Engineer: The target is a Mop domain-containing protein: MNRLRAVVTQIEGEQNLHIITFDYEGSILKMMGLDLPKGLHVKSHVTLGVKPSHVAIAKNLSGELSYSNQLPAKIVSIENGKLLSNILLHVKGSEVQSFLTLSSSMRMNLQVGDDVTLLMKASELFVMEVEGV

The starting antibody Fv, numbered sequentially along each chain, is: VH: DVQLQQSGAELVRPGASVKLSCKASGYTDTHLYIHWVKQTPVHGLEWIGAINVDTGYTAYSQKFKGKATKTADKSSSTAYMELRSLTSEDSAVYYCTILDFIPPTGGYWGQGTLVTVSS VL: DIVMTQSPKSMSMSVGERVTLSCKASENVDLEISWYQQKPEQSPKLLIYGLAFRHTGVPDRFTGSGSATDFTLTLSSVQAEDLADYYCGQQDGYKVTFGAGTKLELK

Structure prediction before any mutation:
Amino acid sequence: MNRLRAVVTQIEGEQNLHIITFDYEGSILKMMGLDLPKGLHVKSHVTLGVKPSHVAIAKNLSGELSYSNQLPAKIVSIENGKLLSNILLHVKGSEVQSFLTLSSSMRMNLQVGDDVTLLMKASELFVMEVEGV
Amino acid sequence: DVQLQQSGAELVRPGASVKLSCKASGYTDTHLYIHWVKQTPVHGLEWIGAINVDTGYTAYSQKFKGKATKTADKSSSTAYMELRSLTSEDSAVYYCTILDFIPPTGGYWGQGTLVTVSS
Amino acid sequence: DIVMTQSPKSMSMSVGERVTLSCKASENVDLEISWYQQKPEQSPKLLIYGLAFRHTGVPDRFTGSGSATDFTLTLSSVQAEDLADYYCGQQDGYKVTFGAGTKLELK
């Protein structure tokens, strides 16, 4: 489970649906959730989670992506299995793991030291904990 | 070269409390999450809960709420677990672990602490 | 809570035989499944994480595989040092559940 420490900057809601915006080390992250975690408010310090299988990678793209969360990252290690590739990314003050198919990793020619864009959908990001609650 | 060093074996009487410790060393400056696991021959491995050593946030298995209390000392990278109102059912080996999520910090287990509750 | 069901409970094998251990989740756990080895009088050790990735130092005779709810750990050729209990586990946020384990004994 990947973990990112962030601060809530905005909470927008309509009944149960919420869009929550965070400051993650100067970058903006967005989360879409159906319920608010207990005690969550603007300026709350949180730990956000995302599964490695829900982290995507872009390399040398131009144009626009529908991913709400796009972070500059550097590949620090690659472990290839028979069908899967485990890509370890350095992102600001954290390390983030991405599980890709081996065929995608090979097609993109991913290498240690590559500068890439880390991608996460707002619906795949979740609050693991709220500090002080 | 992550290491988890647990406190020594405990022999205690029913109704007493015991406080177990788990010190982490050789890990990176990422988030440190310590999980506690009970082991008996009957139930195998049972997850008790976890603590974020950096923030003090705790999560508990429903079964162990009220039985176990977790604390941490961030400056020494040490997690503690207090078991209270001990019964013979609490006799077990208790492990601390950094469960598998991101190498090199994940997938490491302490040596275990034997707790024996006897009258 | 997610329930992990392991089978068989135990098995006896000869050195060199192929072994397949089964673990079934009560619901989809994506790729968030791990396998642990525990030798007699030792702590558990991580063998496999993320469905199929071997932890550092794990021999390539150990292979993890599976689908959304049905997972296997395969030993291509059992060695004498593989005498152990084997556990599957899954993690959902902070919550973790383990299977009851499979004991591997050598004939």
């Amino acid at each position: 489970m990947n973990r990112l420490r962030a601060v809530v900057t905005q909470i927008e809601g309509e009944q149960n649906l919420h869009i929550i915006t965070f400051d993650y080390e100067g970058s903006i992250l967005k989360m879409m959730g159906l319920d608010l975690p207990k005690g969550l408010h603007v300026k709350s310090h949180v730990t956000l989670g995302v599964k490695p299988s829900h982290v995507a990678i872009a390399k040398n793209l131009s144009g626009e992506l529908s991913y709400s969360n796009q972070l500059p990252a550097k590949i620090v290690s690659i472990e290839n299995g028979k069908l899967l590739s485990n890509i370890l990314l350095h992102v600001k003050g954290s390390e983030v793991q991405s599980f890709l198919t081996l065929s995608s990793s090979m097609r993109m020619n991913l290498q240690v030291g590559d500068d890439v864009t880390l991608l996460m959908k707002a619906s795949e990001l979740f609050v693991m904990e709220v500090e002080g609650v | 070269d992550v290491q988890l060093q647990q406190s020594g074996a405990e022999l205690v009487r029913p109704g007493a409390s015991v406080k177990l410790s788990c010190k982490a060393s050789g890990y990176t400056d990422t988030h440190l999450y310590i999980h506690w696991v009970k082991q008996t021959p009957v139930h195998g491995l049972e997850w008790i809960g976890a603590i974020n050593v950096d923030t003090g946030y705790t999560a508990y298995s429903q079964k162990f709420k009220g039985k176990a209390t977790k604390t941490a000392d961030k400056s020494s990278s040490t997690a503690y677990m207090e078991l209270r109102s001990l019964t013979s059912e609490d006799s077990a080996v208790y492990y601390c672990t950094i469960l598998d999520f991101i190498p090199p910090t994940g997938g490491y287990w302490g040596q275990g602490t034997l707790v024996t509750v006897s009258s | 809570d997610i329930v992990m069901t392991q089978s068989p409970k135990s098995m006896s094998m000869s050195v060199g035989e192929r072994v397949t251990l089964s673990c079934k989740a009560s619901e989809n756990v994506d790729l968030e499944i791990s396998w642990y080895q525990q030798k007699p009088e030792q702590s558990p050790k991580l063998l496999i994480y993320g469905l199929a990735f071997r932890h550092t130092g794990v021999p390539d005779r150990f292979t993890g595989s599976g689908s959304a709810t049905d997972f296997t750990l395969t030993l291509s050729s059992v060695q004498a040092e593989d005498l152990a209990d084997y556990y599957c586990g899954q993690q959902d946020g902070y919550k973790v559940t383990f299977g009851a384990g499979t004991k591997l004994e050598l004939k």

Analyst: All structures and binding effects here are computed estimates, with no experimental test behind them.

Engineer: How would you describe the impact of light Y49S with light F53W on binding?

Analyst: Strongly negative, by prediction. Light Tyr49, a framework residue, hydrogen-bonds to target Glu79 and Asn86, while light Phe53 in CDR-L2 lies against a patch including target Leu84 and Phe99. Serine may be too short and tryptophan too bulky, but the mutant has no reliable pose to show either.

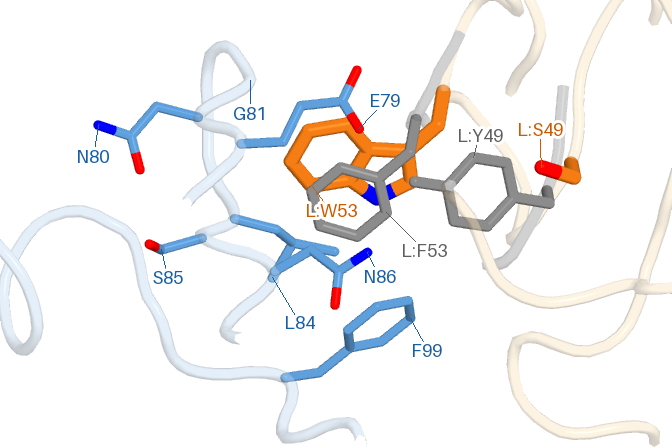
Light Y49S and F53W near target Glu79, Asn86 and Phe99, with old side chains gray, new ones orange and target residues blue. In every panel, a dashed line is a polar contact in that particular model; the text follows the consensus of the predictions, so the two can differ.

Engineer: Is heavy Y33T with light Y49W, G50W and Y94Q an upgrade or a downgrade?

Analyst: A large predicted downgrade, with no dependable placement on the target. Three contacting tyrosines go at once, and two tryptophans may crowd the surface near target Phe99. No single substitution can be blamed.

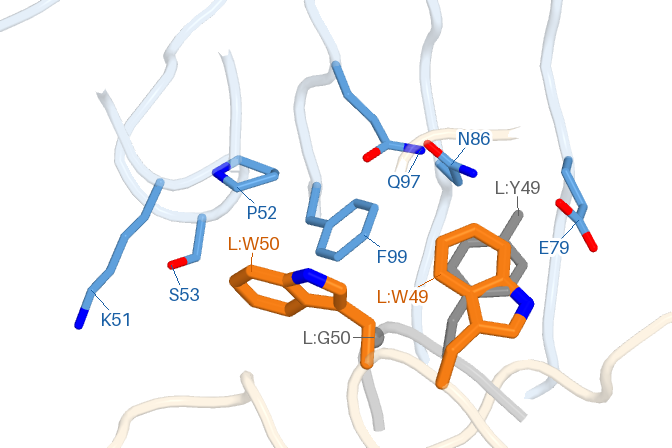
Light Y49W and G50W beside target Glu79, Asn86 and Phe99.

Engineer: Would light D30N be considered affinity-maturing?

Analyst: No, it is predicted to erode affinity severely. Light Asp30 in CDR-L1 forms a salt bridge with target Lys51. Asparagine is similar in size but neutral, and the model no longer settles on a pose, which suggests that the charge matters.

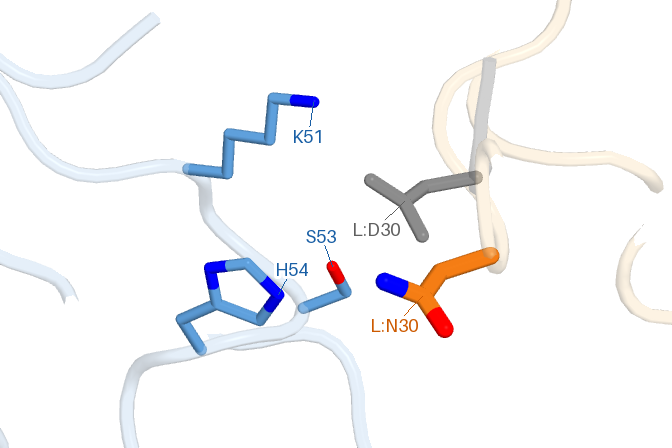
Light D30N with target Lys51, Ser53 and His54.

Engineer: What is the impact of heavy Y33W with light G93L?

Analyst: Very negative, the model suggests. Heavy Tyr33 in CDR-H1 rests against target Arg3, and light Gly93 in CDR-L3 grazes target Met1, Phe126 and Met128. Either larger replacement might not fit, though the mutant's geometry is too uncertain to tell.

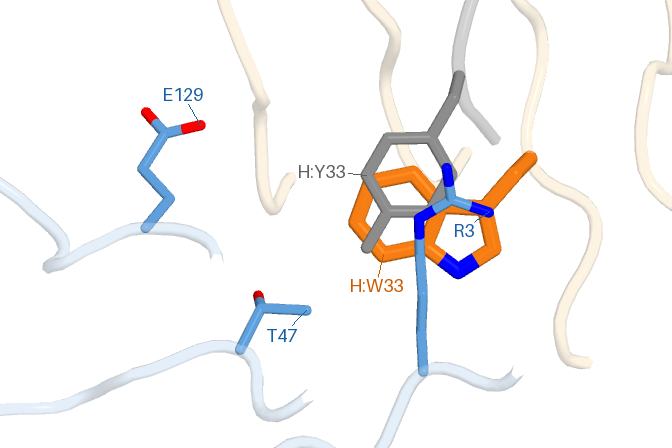
Heavy Y33W with target Arg3, Thr47 and Glu129.

Engineer: Is heavy Y33F alone an upgrade or a downgrade?

Analyst: Neither; a predicted sideways move. The ring still lies against target Arg3, and heavy His31 gains a backbone hydrogen bond to that residue. The hydroxyl seems dispensable here. The starting design remains the current lead.

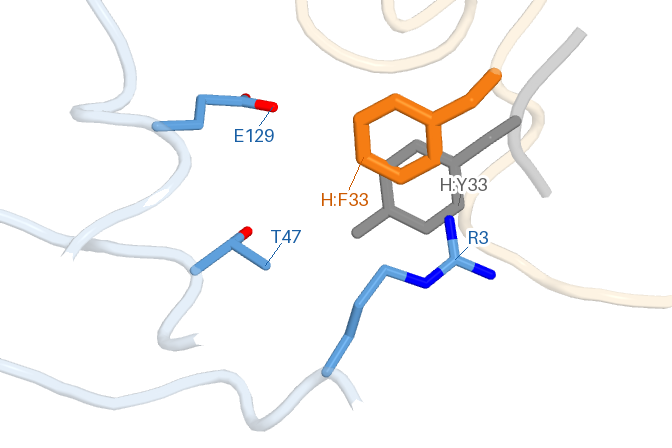
Heavy Y33F beside target Arg3, Thr47 and Glu129.

Engineer: Would heavy N52Y with heavy Y57W mature affinity?

Analyst: No, modelled affinity falls sharply. In CDR-H2, heavy Asn52 hydrogen-bonds to target Glu129 and heavy Tyr57 leans against it. Bigger rings may disrupt that arrangement, but no trustworthy pose emerges.

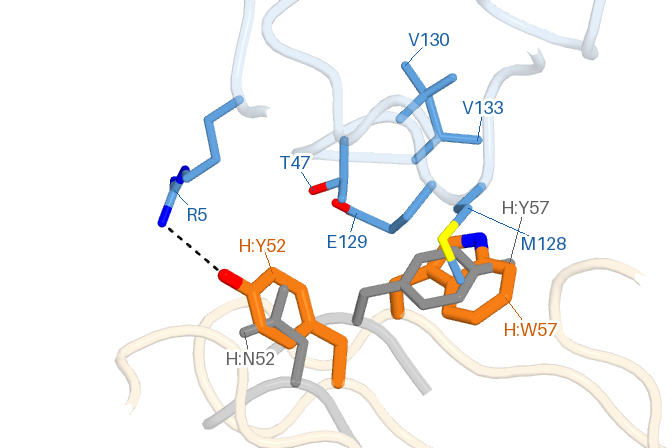
Heavy N52Y and Y57W around target Met128, Glu129 and Val130.

Engineer: How do light R54K and Y94N together affect binding?

Analyst: Positively, by prediction, and this mutant becomes the current lead. Light Tyr94 hydrogen-bonds to target Glu129, whereas the smaller asparagine bonds to the backbone of target Met128, as heavy Tyr57 now does too. Light residue 54 only brushes target Glu79 either way. The backbone bonds plausibly explain the gain, though neither substitution is tested alone.

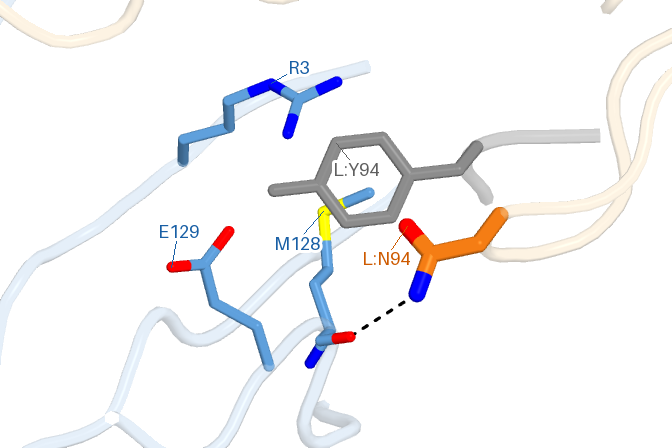
Light Y94N with target Arg3, Met128 and Glu129.

Engineer: Is light L31F an upgrade or a downgrade from there?

Analyst: Neither; predicted binding is about level, so it is not kept. Light Leu31 touches target Ser53, and phenylalanine also reaches the hydrophobic target residues Leu84 and Phe99. Heavy Asp100 loses its packing against target Arg3, which may offset that.

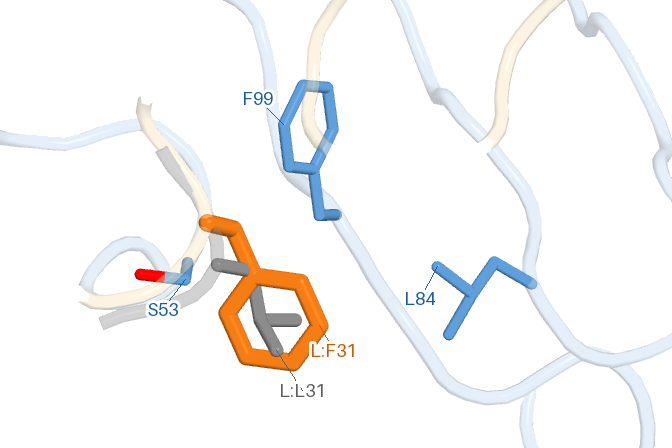
Light L31F with target Ser53, Leu84 and Phe99.

Engineer: Would heavy T30Q and D100G with light D30F and N94Y be affinity-maturing?

Analyst: No, expected affinity drops steeply, with no credible pose. The mutant removes two salt bridges, heavy Asp100 to target Arg3 and light Asp30 to target Lys51, along with the asparagine that bonds to target Met128. Any of these losses could matter, while heavy Thr30 only skims target Arg5.

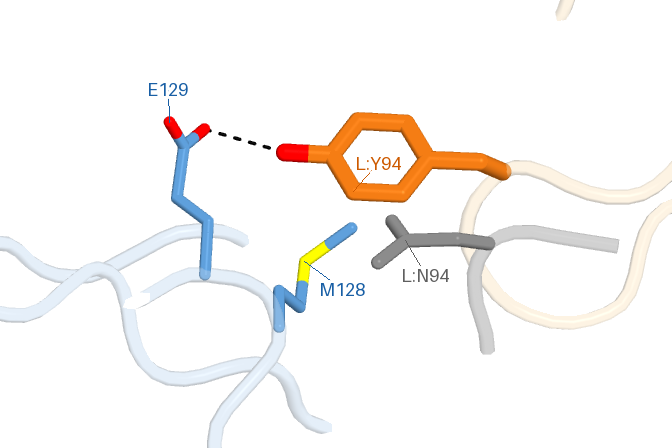
Light N94Y beside target Met128 and Glu129.

Engineer: What is the impact of heavy Y33R with light L31F?

Analyst: Negative, the model suggests. Heavy Arg33 replaces the tyrosine's hydrogen bond to target Glu129 with a salt bridge, but puts positive charge beside target Arg3. Light Phe31 makes the same contacts as when it is tried alone to little effect, so repulsion between the arginines is a plausible cause.

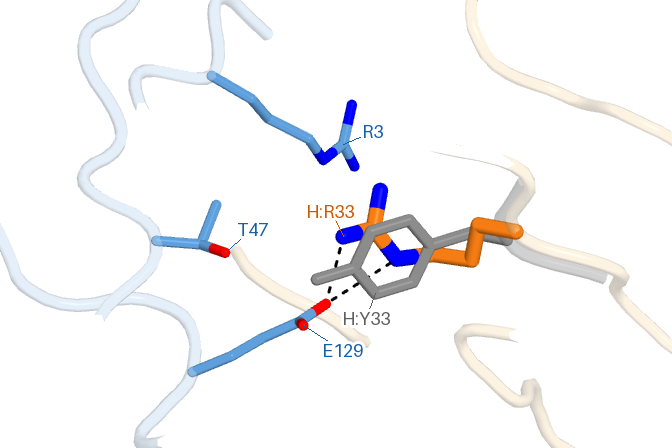
Heavy Y33R with target Arg3, Thr47 and Glu129.

Engineer: Take heavy Y33R and light L31F again, adding heavy I102T and P103R. Upgrade or downgrade?

Analyst: A large predicted upgrade, and all four substitutions enter the current lead. In CDR-H3, heavy Ile102 and Pro103 make only glancing contact. Heavy Thr102 instead hydrogen-bonds to target Gln97 and the backbone of target Met1, and nestles against target Pro52 and Phe99. Heavy Arg103, long and rich in donors, bonds to the target's Asn2, Gln97 and Glu95 backbone.

Light Glu32 also gains a bond to target Met1, while heavy Thr55 loses one to target Glu129. Only the CDR-H3 pair separates this mutant from the previous one, so that pair appears to drive the gain, though their shares are unknown.

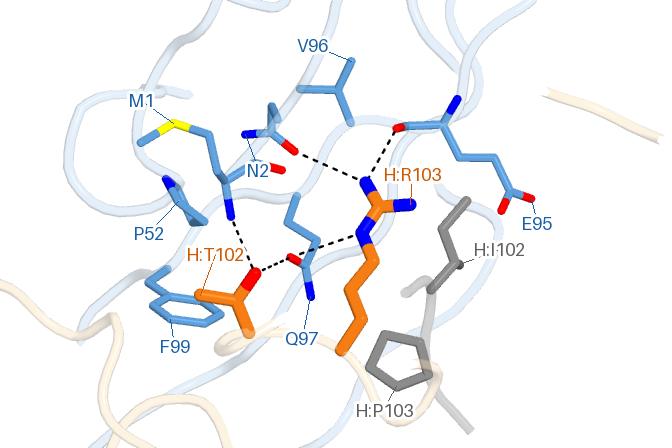
Heavy I102T and P103R near target Met1, Asn2, Glu95 and Gln97, with the old binder laid onto the new pose.

Engineer: Would heavy R103H with light D30E, Y49I and G50Y mature affinity?

Analyst: No, it badly erodes predicted affinity. Heavy His103 loses the arginine's hydrogen bonds, and light Ile49 loses the bond to target Glu79. Light Tyr50 takes up contacts with target Met1 and Pro52 as heavy Thr102 loses them, suggesting competition for one spot. Light Glu30 forms a salt bridge with target Lys51, apparently too little to compensate.

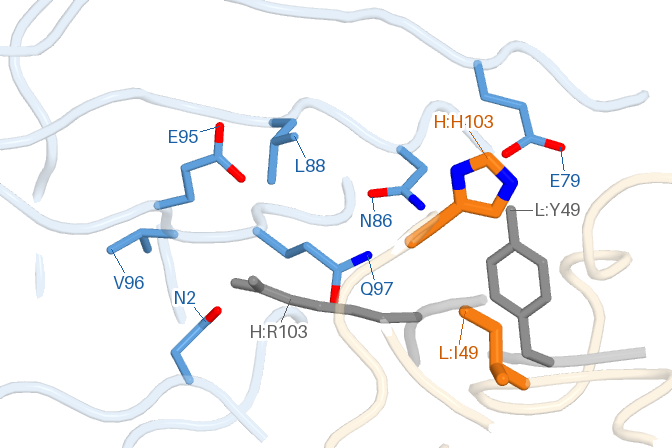
Heavy R103H and light Y49I with target Asn2, Glu79, Glu95 and Gln97.

Engineer: How would you describe the impact of heavy Y57S with light Y49H?

Analyst: Strongly negative in the model. Heavy Ser57 loses the bond to the target Met128 backbone, and light His49 the bond to target Glu79, probably because both lack tyrosine's reach. Heavy Thr102 also sheds contacts, so the damage seems to spread beyond the substituted sites.

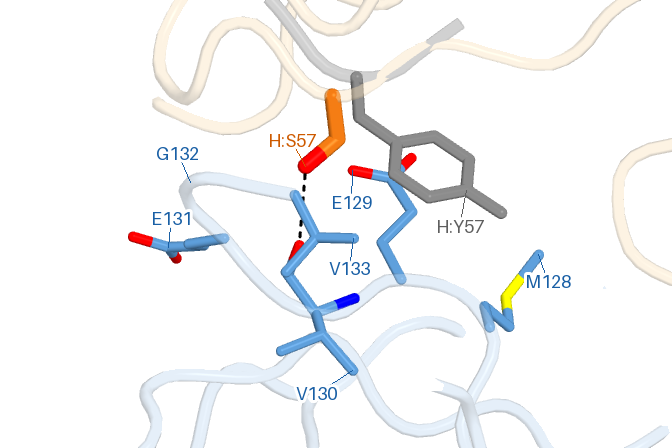
Heavy Y57S beside target Met128, Glu129 and Val130.

Engineer: Is heavy H31F an upgrade or a downgrade?

Analyst: A predicted downgrade. Heavy His31 in CDR-H1 lies against target Arg5 and hydrogen-bonds to it. Phenylalanine cannot make that bond and sits against target Arg3, Thr47 and Glu129 instead. Heavy Asp100 gains a salt bridge to target Arg3, but the lost polar contact seems to count for more.

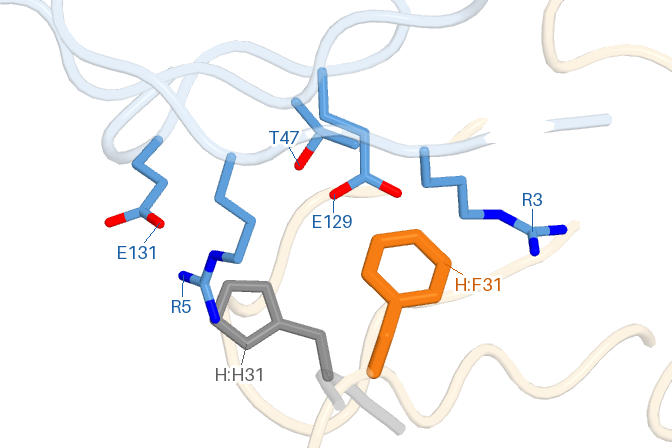
Heavy H31F with target Arg3, Arg5, Thr47 and Glu129.

Engineer: Would light L51A be considered affinity-maturing?

Analyst: Yes, it is predicted to mature affinity and joins the current lead. Neither side chain at this CDR-L2 position touches the target consistently. Heavy Asp100 regains its salt bridge with target Arg3, but that also happens in losing mutants, so the contacts don't fully explain the result.

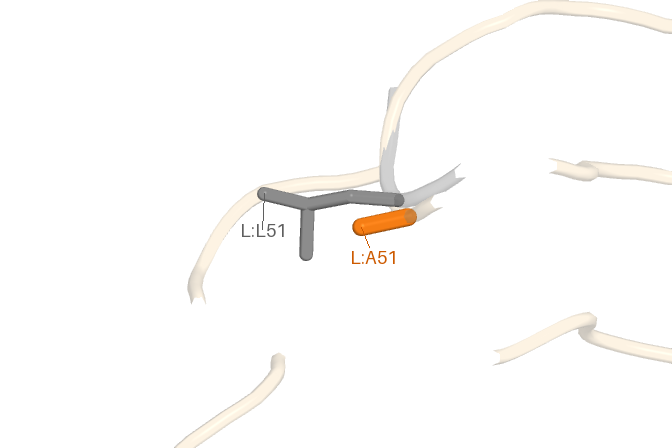
Light L51A, with no target residue close enough to be drawn.

Engineer: Which design is best overall?

Analyst: The one carrying heavy Y33R, I102T and P103R with light L31F, L51A, R54K and Y94N. Its interface is confidently modelled, and it is predicted to bind far better than the start: VH: DVQLQQSGAELVRPGASVKLSCKASGYTDTHLRIHWVKQTPVHGLEWIGAINVDTGYTAYSQKFKGKATKTADKSSSTAYMELRSLTSEDSAVYYCTILDFTRPTGGYWGQGTLVTVSS VL: DIVMTQSPKSMSMSVGERVTLSCKASENVDFEISWYQQKPEQSPKLLIYGAAFKHTGVPDRFTGSGSATDFTLTLSSVQAEDLADYYCGQQDGNKVTFGAGTKLELK

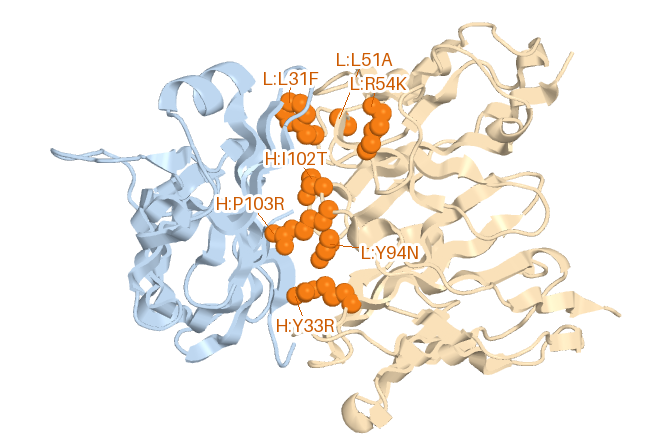
The whole final complex, with the target pale blue, the binder pale orange and side chains that differ from the start as orange spheres.

Engineer: What does this target want from a binder?

Analyst: The predictions favor polar side chains that reach its backbone: heavy Thr102 and Arg103 at target Met1 and Glu95, with both also engaging target Gln97, and light Asn94 and heavy Tyr57 at target Met128. They favor keeping acidic light Asp30 near target Lys51, hydrogen-bonding heavy His31 at target Arg5, and a small residue at light 51.

On the weaker evidence of combined substitutions, they also favor light Tyr49 and Phe53 around target Glu79 and Phe99, heavy Asn52 at target Glu129, and heavy Asp100 facing target Arg3. They argue against neutralizing those aspartates, shortening heavy Tyr57 or light Tyr49, and putting large rings at light 50. Heavy Arg33, beside target Arg3, deserves caution, since it fares well only alongside the new CDR-H3 pair.